# An antibody Fv against a plasmid stabilization protein

The most distinctive residue of this site was a loop arginine, which the starting antibody surrounded with acidic side chains from both variable domains. It belongs to a plasmid stabilization protein from Methanobacteriaceae, and it sat beside several lysines and a set of strands bearing aromatic residues.

Target sequence: MNYKLFEHDKAKKFFKKHEKNKKLLLRINKEYKNILKNPFNSAYKELNSVKCPKCHRARVGNYRIIFYISERKGFIEIIDIIPRKDDYKLF

Starting Fv: VH: QVQLVQSGAEVKKPGASVKVSCKGSGYTFKDSLMHWVRQAPGQRLEWIGEIYIQFDITKYNQKFKGRVTLTVDISASTAYMELSSLRSEDTAVYYCARVHLWSAEQIWGQGTLVTVSS VL: DVVMTQSPLSLPVTPGEPASISCRSSQSLLLKTGSHELNWYLQKPGQSPQLLIYGASNRFSGVPDRFSGSGSGTDFTLKISRVEAEDVGVYYCMQSTHDPETFGQGTKVEIK

All structures and mutational effects described here came from computation, not from experiment. Numbering runs sequentially along each chain and follows no antibody convention. Binder residues are marked heavy-chain or light-chain, and each mutant was compared with the parent, meaning the best design at that point.

## The heavy chain at Tyr68 and His8

The first mutation was heavy-chain Leu101 to Ile, in CDR-H3, where the leucine rested against target Tyr68 and Phe75. With isoleucine, the binder likely ranked below the parent. The complex could not be modelled reliably, so I can only infer that moving the branch next to the backbone fitted poorly beside these rings.

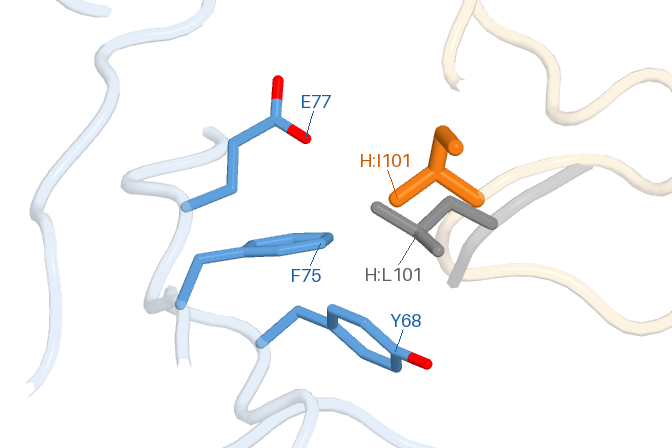
Heavy-chain Leu101 to Ile, with the old side chain in gray, the new one in orange, and target Tyr68, Phe75 and Glu77 in blue. In every panel, a dashed line is a polar contact in that particular model; the text counts only contacts that most of the models share.

Heavy-chain Asp31, which lay against target His8 from CDR-H1, was changed to Ile. Following this mutation, predicted binding was reduced. No dependable structure emerged, but a carboxylate is a plausible polar partner for histidine, and isoleucine offers only hydrocarbon.

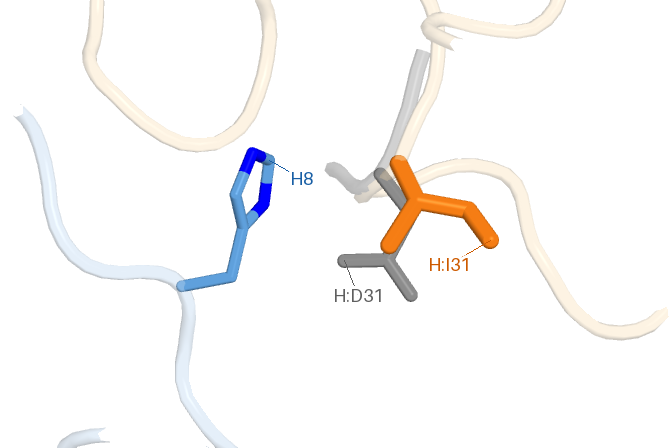
Heavy-chain Asp31 to Ile beside target His8.

## Around Arg72 and His8

In CDR-L3, light-chain Ser96 to Gly altered a residue whose backbone hydrogen-bonded to target Arg72. Carrying glycine, the binder formed a modelled interaction that roughly matched the parent's, and the mutation was not kept. The hydrogen bond survived, although light-chain Thr33 lost touch with target His56. A main-chain contact presumably had little need of the serine side chain.

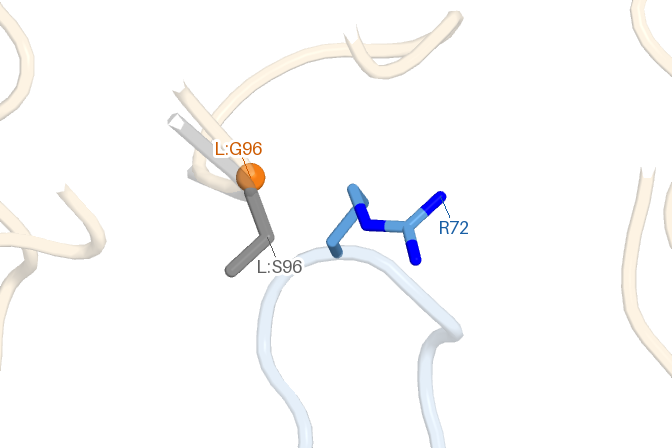
Light-chain Ser96 to Gly beside target Arg72.

Light-chain Glu101 to Asp shortened a CDR-L3 side chain that lay along target Arg72 and formed a salt bridge with it. Owing to this change, the complex was predicted to weaken. Its geometry was uncertain, but the charge was unchanged, which suggests that a carboxylate held closer to the backbone sat awkwardly here.

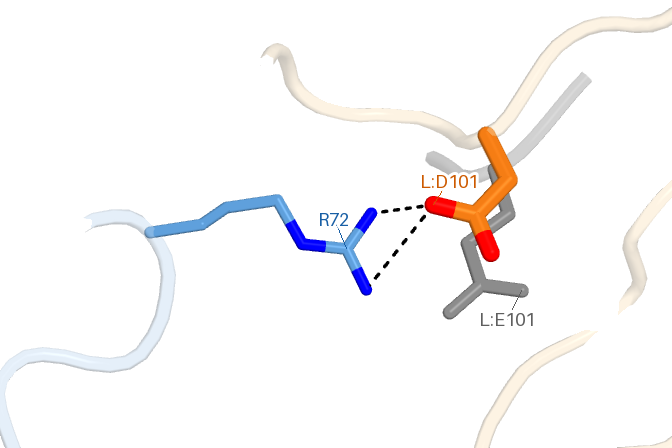
Light-chain Glu101 to Asp beside target Arg72.

Light-chain Thr97, in the same loop, only grazed target Arg72 and was changed to Val. With valine, the binder likely ranked alongside the parent, which stayed in place. Valine was just as marginal to the interface, so exchanging a hydroxyl for a methyl probably had little to disturb.

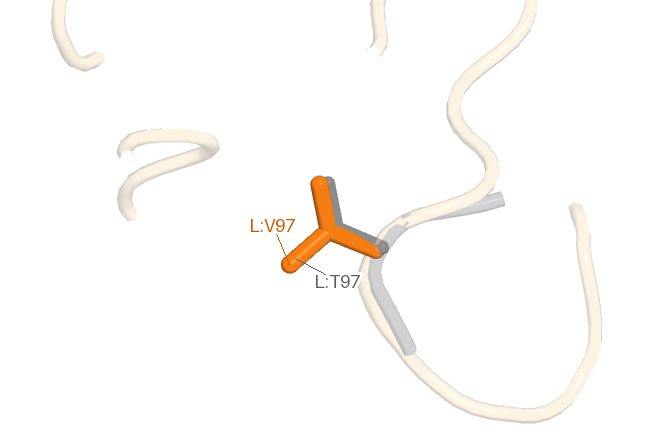
Light-chain Thr97 to Val, with no target residue near enough to be drawn.

Heavy-chain Asp31 to Ser put a small, neutral, polar residue where the aspartate met target His8. Following the swap, computed binding was reduced. The binder could not be placed with confidence. Since both serine and isoleucine fell short, the site may favor the carboxylate itself over polarity or bulk alone.

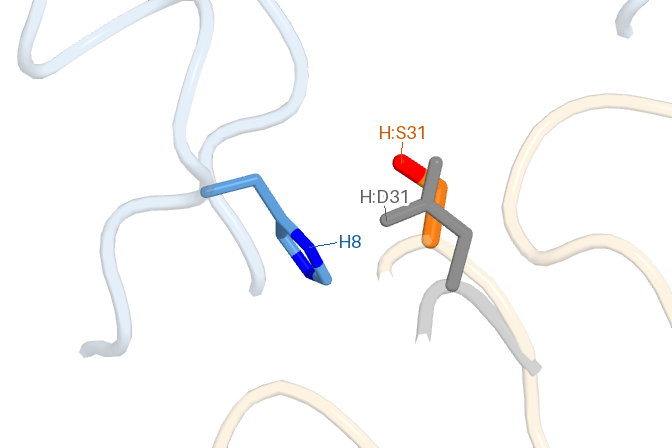
Heavy-chain Asp31 to Ser next to target His8.

Light-chain Glu101 to Trp replaced the glutamate paired with target Arg72 by a large indole. Carrying it, the binder was expected to interact more weakly than the parent. There was no trustworthy model to inspect, though crowding seems likely where so many binder residues converged on one arginine.

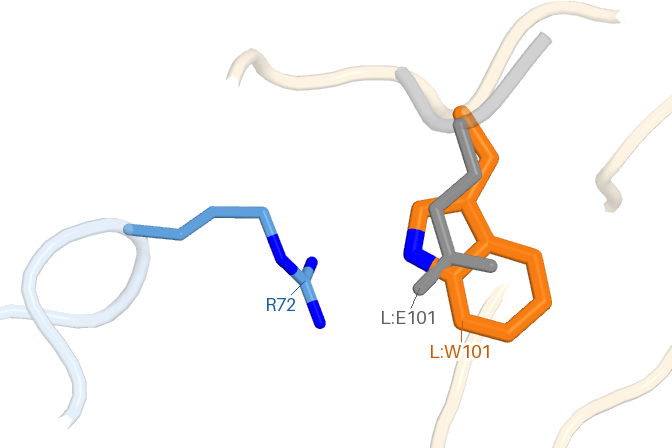
Light-chain Glu101 to Trp next to target Arg72.

Light-chain Leu31, a CDR-L1 residue in contact with target Glu71, was changed to Tyr. As a result, the predicted complex weakened. The new contacts could not be established, and my guess is that the longer, rigid ring did not fit the space that leucine occupied against this loop.

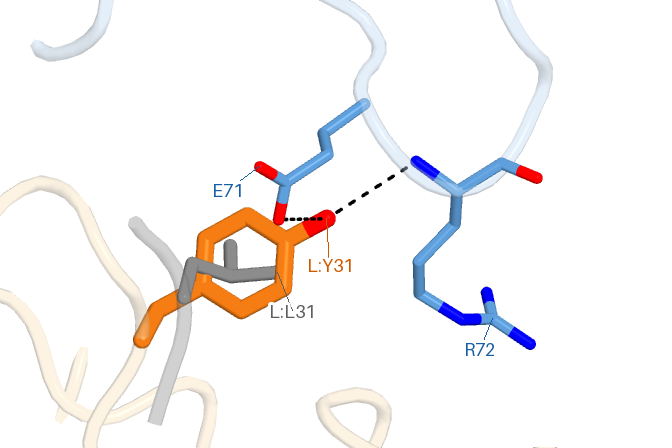
Light-chain Leu31 to Tyr near target Glu71 and Arg72.

## CDR-H2 and CDR-H3 on the strands

Heavy-chain Gln54 to Ile removed a CDR-H2 amide that hydrogen-bonded to target Asp9. With this mutation, the binder likely ranked below the parent. The binding mode was left unresolved, but isoleucine cannot make that side-chain bond and would probably be a poor neighbor for a charged group.

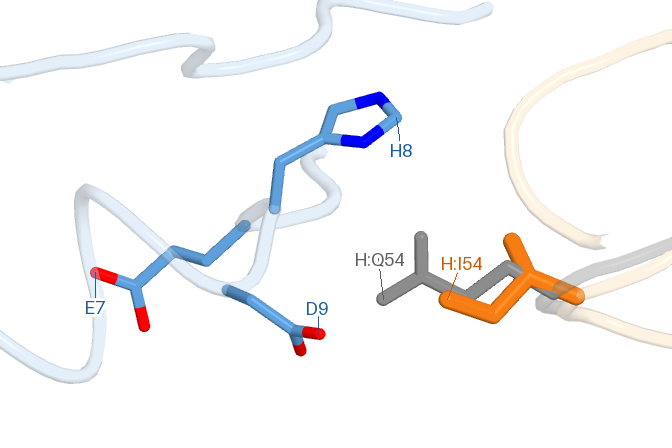
Heavy-chain Gln54 to Ile near target Glu7, His8 and Asp9.

Next door, heavy-chain Phe55 to Tyr added a hydroxyl to a ring that leaned on target Phe6 and Glu77. Following this mutation, predicted binding was enhanced, and the mutant became the parent. The tyrosine kept those contacts, reached target Glu7, and hydrogen-bonded to Glu77 and the backbone of His8. Elsewhere, light-chain Tyr54 gained contact with target Lys54, while some packing against target Lys73 and His56 was lost. The likeliest explanation is that the hydroxyl found polar partners without costing the ring its seat.

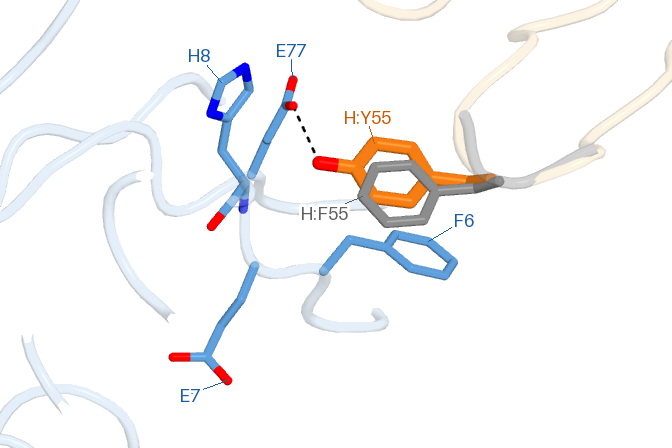
Heavy-chain Phe55 to Tyr among target Phe6, Glu7, His8 and Glu77.

In this new parent, heavy-chain Leu101 touched target Tyr68, and it was changed to Asp. Carrying aspartate, the binder formed a computed interaction about equal to the parent's, so leucine stayed. The aspartate still met Tyr68 and added a salt bridge to target Lys73, while heavy-chain Leu33 lost contact with that lysine. The ion pair may have just repaid the cost of partly burying a charge. Aspartate also branches at the same carbon as leucine, which isoleucine does not.

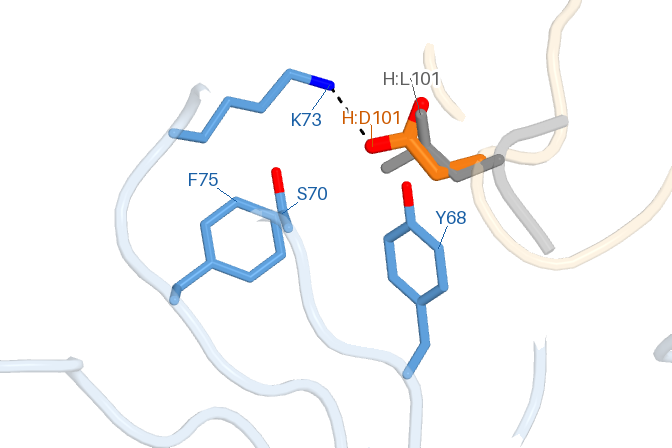
Heavy-chain Leu101 to Asp among target Tyr68, Ser70, Lys73 and Phe75.

Heavy-chain Trp102 to Phe shrank the CDR-H3 aromatic that spanned target Cys52, Cys55, Tyr68 and Ile79. Owing to this mutation, the complex was predicted to weaken greatly. No reliable arrangement of the partners was found. I suspect that a single ring could not cover the broad, largely nonpolar patch beneath the indole.

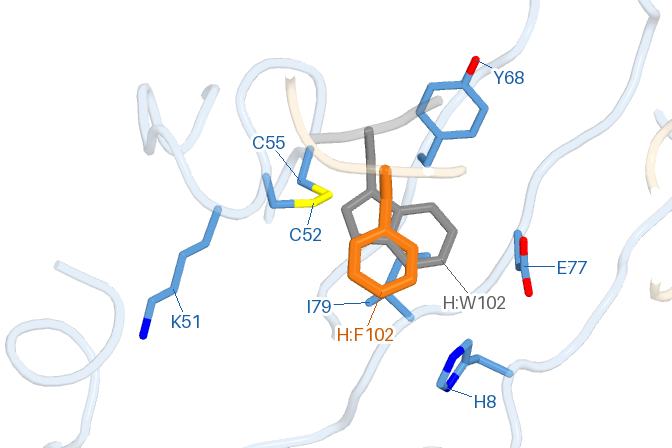
Heavy-chain Trp102 to Phe among target His8, Cys52, Cys55, Tyr68, Glu77 and Ile79.

Heavy-chain Tyr55 was then changed to Trp. The tyrosine had lain against target Phe6, Glu7 and Glu77, with hydrogen bonds to Glu77 and the His8 backbone. With tryptophan, the binder likely ranked far below the parent. The model was too uncertain to read, but a site that accepted phenylalanine and preferred tyrosine probably lacked room for the wider indole, which also has no hydroxyl.

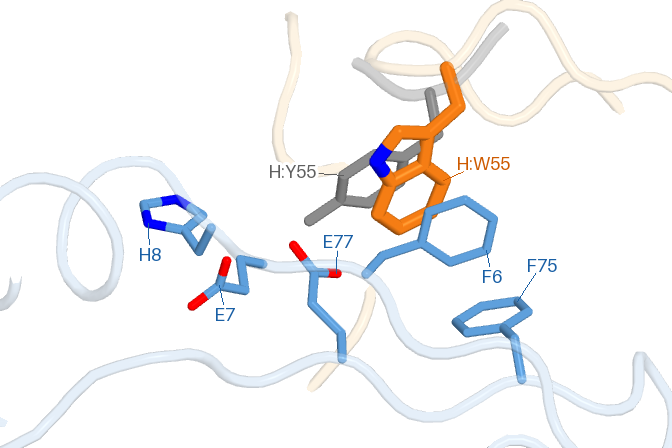
Heavy-chain Tyr55 to Trp among target Phe6, Glu7, His8, Phe75 and Glu77.

## The Glu71 to Lys73 loop and the neighboring strands

Light-chain Glu101 to Pro placed a compact, uncharged ring where the glutamate had touched target Arg72 and paired with its charge. Following this mutation, modelled binding was enhanced, and proline was carried forward with heavy-chain Tyr55. It lay against Arg72 without a salt bridge. Nearby, target Lys73 gained contact with heavy-chain Leu101 and lost its salt bridge to heavy-chain Glu50.

These contacts do not readily explain the gain. The arginine had other acidic partners in heavy-chain Glu50 and light-chain Asp99, so this charge may have been dispensable. Proline could have steadied CDR-L3 while avoiding both a misplaced carboxylate and the bulk of tryptophan.

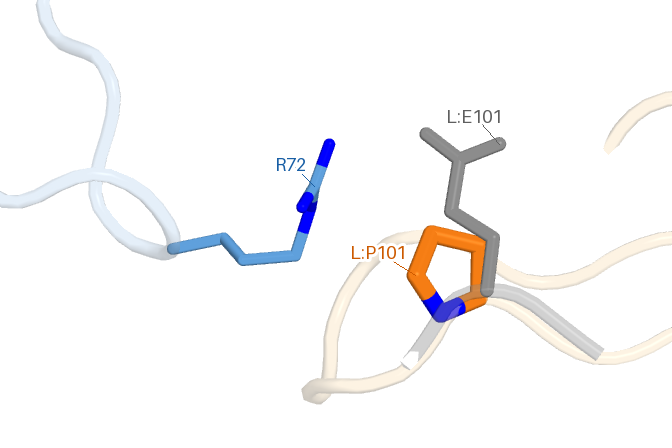
Light-chain Glu101 to Pro beside target Arg72.

Heavy-chain Tyr55 to Phe restored the starting residue in the proline-bearing parent, where the tyrosine contacted target Phe6, Glu7 and Glu77 and hydrogen-bonded to Glu77. Carrying phenylalanine, the binder formed a weaker predicted interaction than the parent. The ring kept the same neighbors but lost the hydrogen bond. Although contacts also shifted around target Lys73, the preference for tyrosine had now appeared in both directions, which points to the hydroxyl.

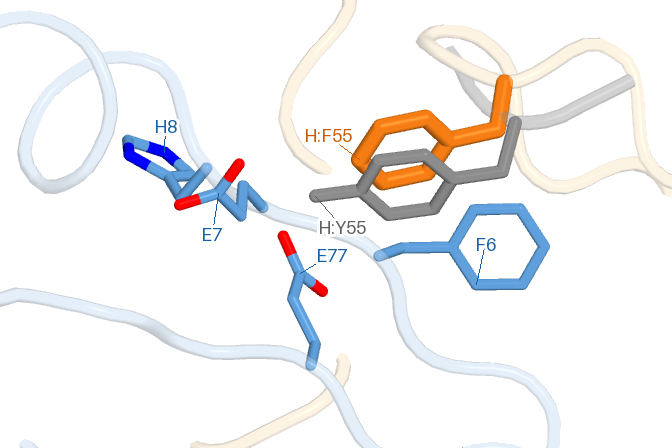
Heavy-chain Tyr55 to Phe among target Phe6, Glu7, His8 and Glu77.

Heavy-chain Leu33 to Glu changed a CDR-H1 residue that only brushed target Lys73 in the parent. Owing to this mutation, the computed complex strengthened greatly, and the mutant became the parent. The glutamate formed a salt bridge with Lys73, which also regained its bridge to heavy-chain Glu50 and lost contact with heavy-chain Leu101. Heavy-chain Tyr52 settled against target Glu77 as well. The gain probably came from replacing an underused hydrophobic group with a charge well placed to meet the lysine.

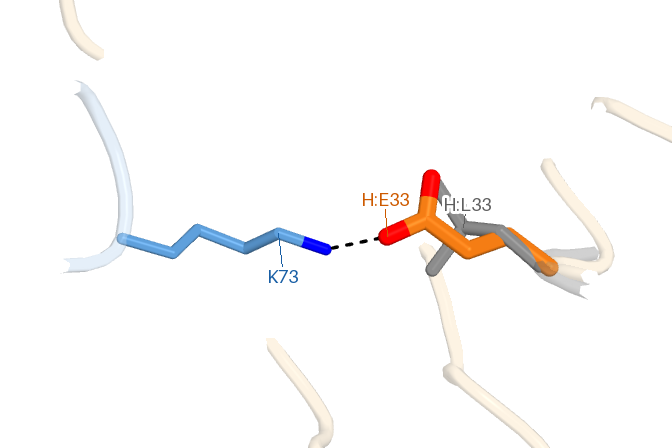
Heavy-chain Leu33 to Glu beside target Lys73.

Light-chain Lys32, in CDR-L1, was changed to Arg. The lysine had rested on target Phe40 and Glu71, with a backbone hydrogen bond to the latter. With arginine, the binder likely ranked level with the parent, and lysine was retained. Arginine preserved those contacts and reached target Met1, while light-chain Tyr54 lost contact with target Pro53. Either long, basic side chain seemed able to do the same job.

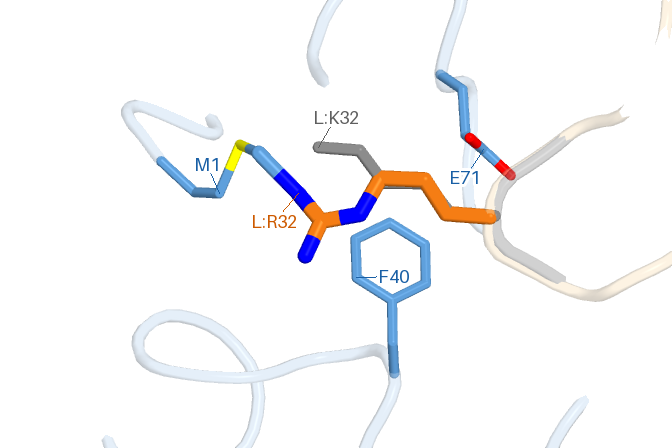
Light-chain Lys32 to Arg near target Met1, Phe40 and Glu71.

Heavy-chain Leu101 to Glu introduced an acid where leucine lay against target Tyr68 and Phe75. Following this mutation, predicted binding was reduced. Yet the glutamate touched and hydrogen-bonded to Tyr68 and formed salt bridges with target Arg72 and Lys73, and heavy-chain Trp102 gained a hydrogen bond to target Glu77. The Phe75 contact was gone, however. Both basic residues already had acidic partners, so another carboxylate may not have repaid the lost packing and the cost of shedding water. The shorter aspartate had been tolerated, but in a parent that lacked heavy-chain Glu33.

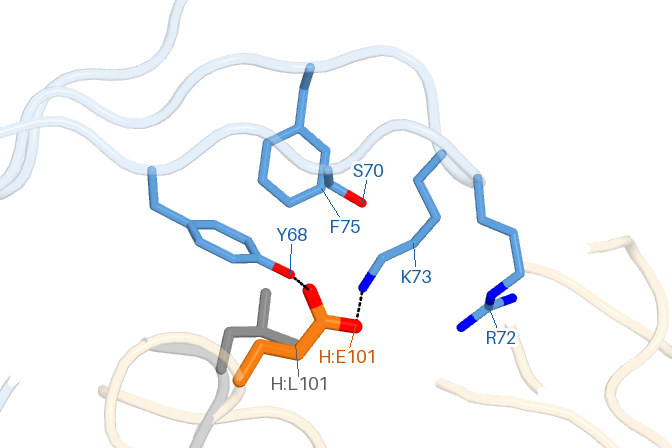
Heavy-chain Leu101 to Glu among target Tyr68, Ser70, Arg72, Lys73 and Phe75.

## The whole interface

The best design combined heavy-chain Leu33 to Glu, heavy-chain Phe55 to Tyr and light-chain Glu101 to Pro. It was predicted to bind far better than the starting Fv, and its interface was modelled with confidence.

Final Fv: VH: QVQLVQSGAEVKKPGASVKVSCKGSGYTFKDSEMHWVRQAPGQRLEWIGEIYIQYDITKYNQKFKGRVTLTVDISASTAYMELSSLRSEDTAVYYCARVHLWSAEQIWGQGTLVTVSS VL: DVVMTQSPLSLPVTPGEPASISCRSSQSLLLKTGSHELNWYLQKPGQSPQLLIYGASNRFSGVPDRFSGSGSGTDFTLKISRVEAEDVGVYYCMQSTHDPPTFGQGTKVEIK

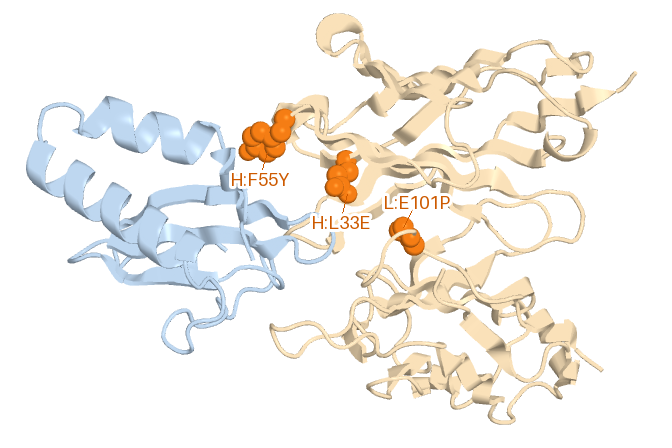
The whole final complex, with the target in pale blue, the binder in pale orange, and side chains that differ from the start as orange spheres.

On the target's strands, the predictions favored aromatics of a particular size: tryptophan at heavy-chain 102 over the patch around target Tyr68 and Ile79, and tyrosine at heavy-chain 55, with its ring on target Phe6 and its hydroxyl at Glu77. Shrinking the former or enlarging the latter brought the large predicted losses. Leucine suited heavy-chain 101, where aspartate was tolerated but isoleucine and glutamate were disfavored.

At the basic loop, the models favored an acid at heavy-chain 33 for target Lys73 and a proline at light-chain 101 against target Arg72. Heavy-chain Glu50 and light-chain Asp99 supplied further salt bridges, though neither was varied. Elsewhere, the predictions supported keeping heavy-chain Asp31 beside target His8, light-chain Leu31 beside target Glu71, and the polar heavy-chain Gln54, although its bond to target Asp9 was absent from the final model. Light-chain positions 32, 96 and 97 each accepted a modest substitution.

The changes to avoid, on these predictions, were extra bulk at light-chain 31 and 101, isoleucine in place of the polar residues facing target His8 and Asp9, and a new salt bridge bought at the expense of aromatic packing. Even conservative swaps could lower computed binding when they altered a side chain's reach or branching.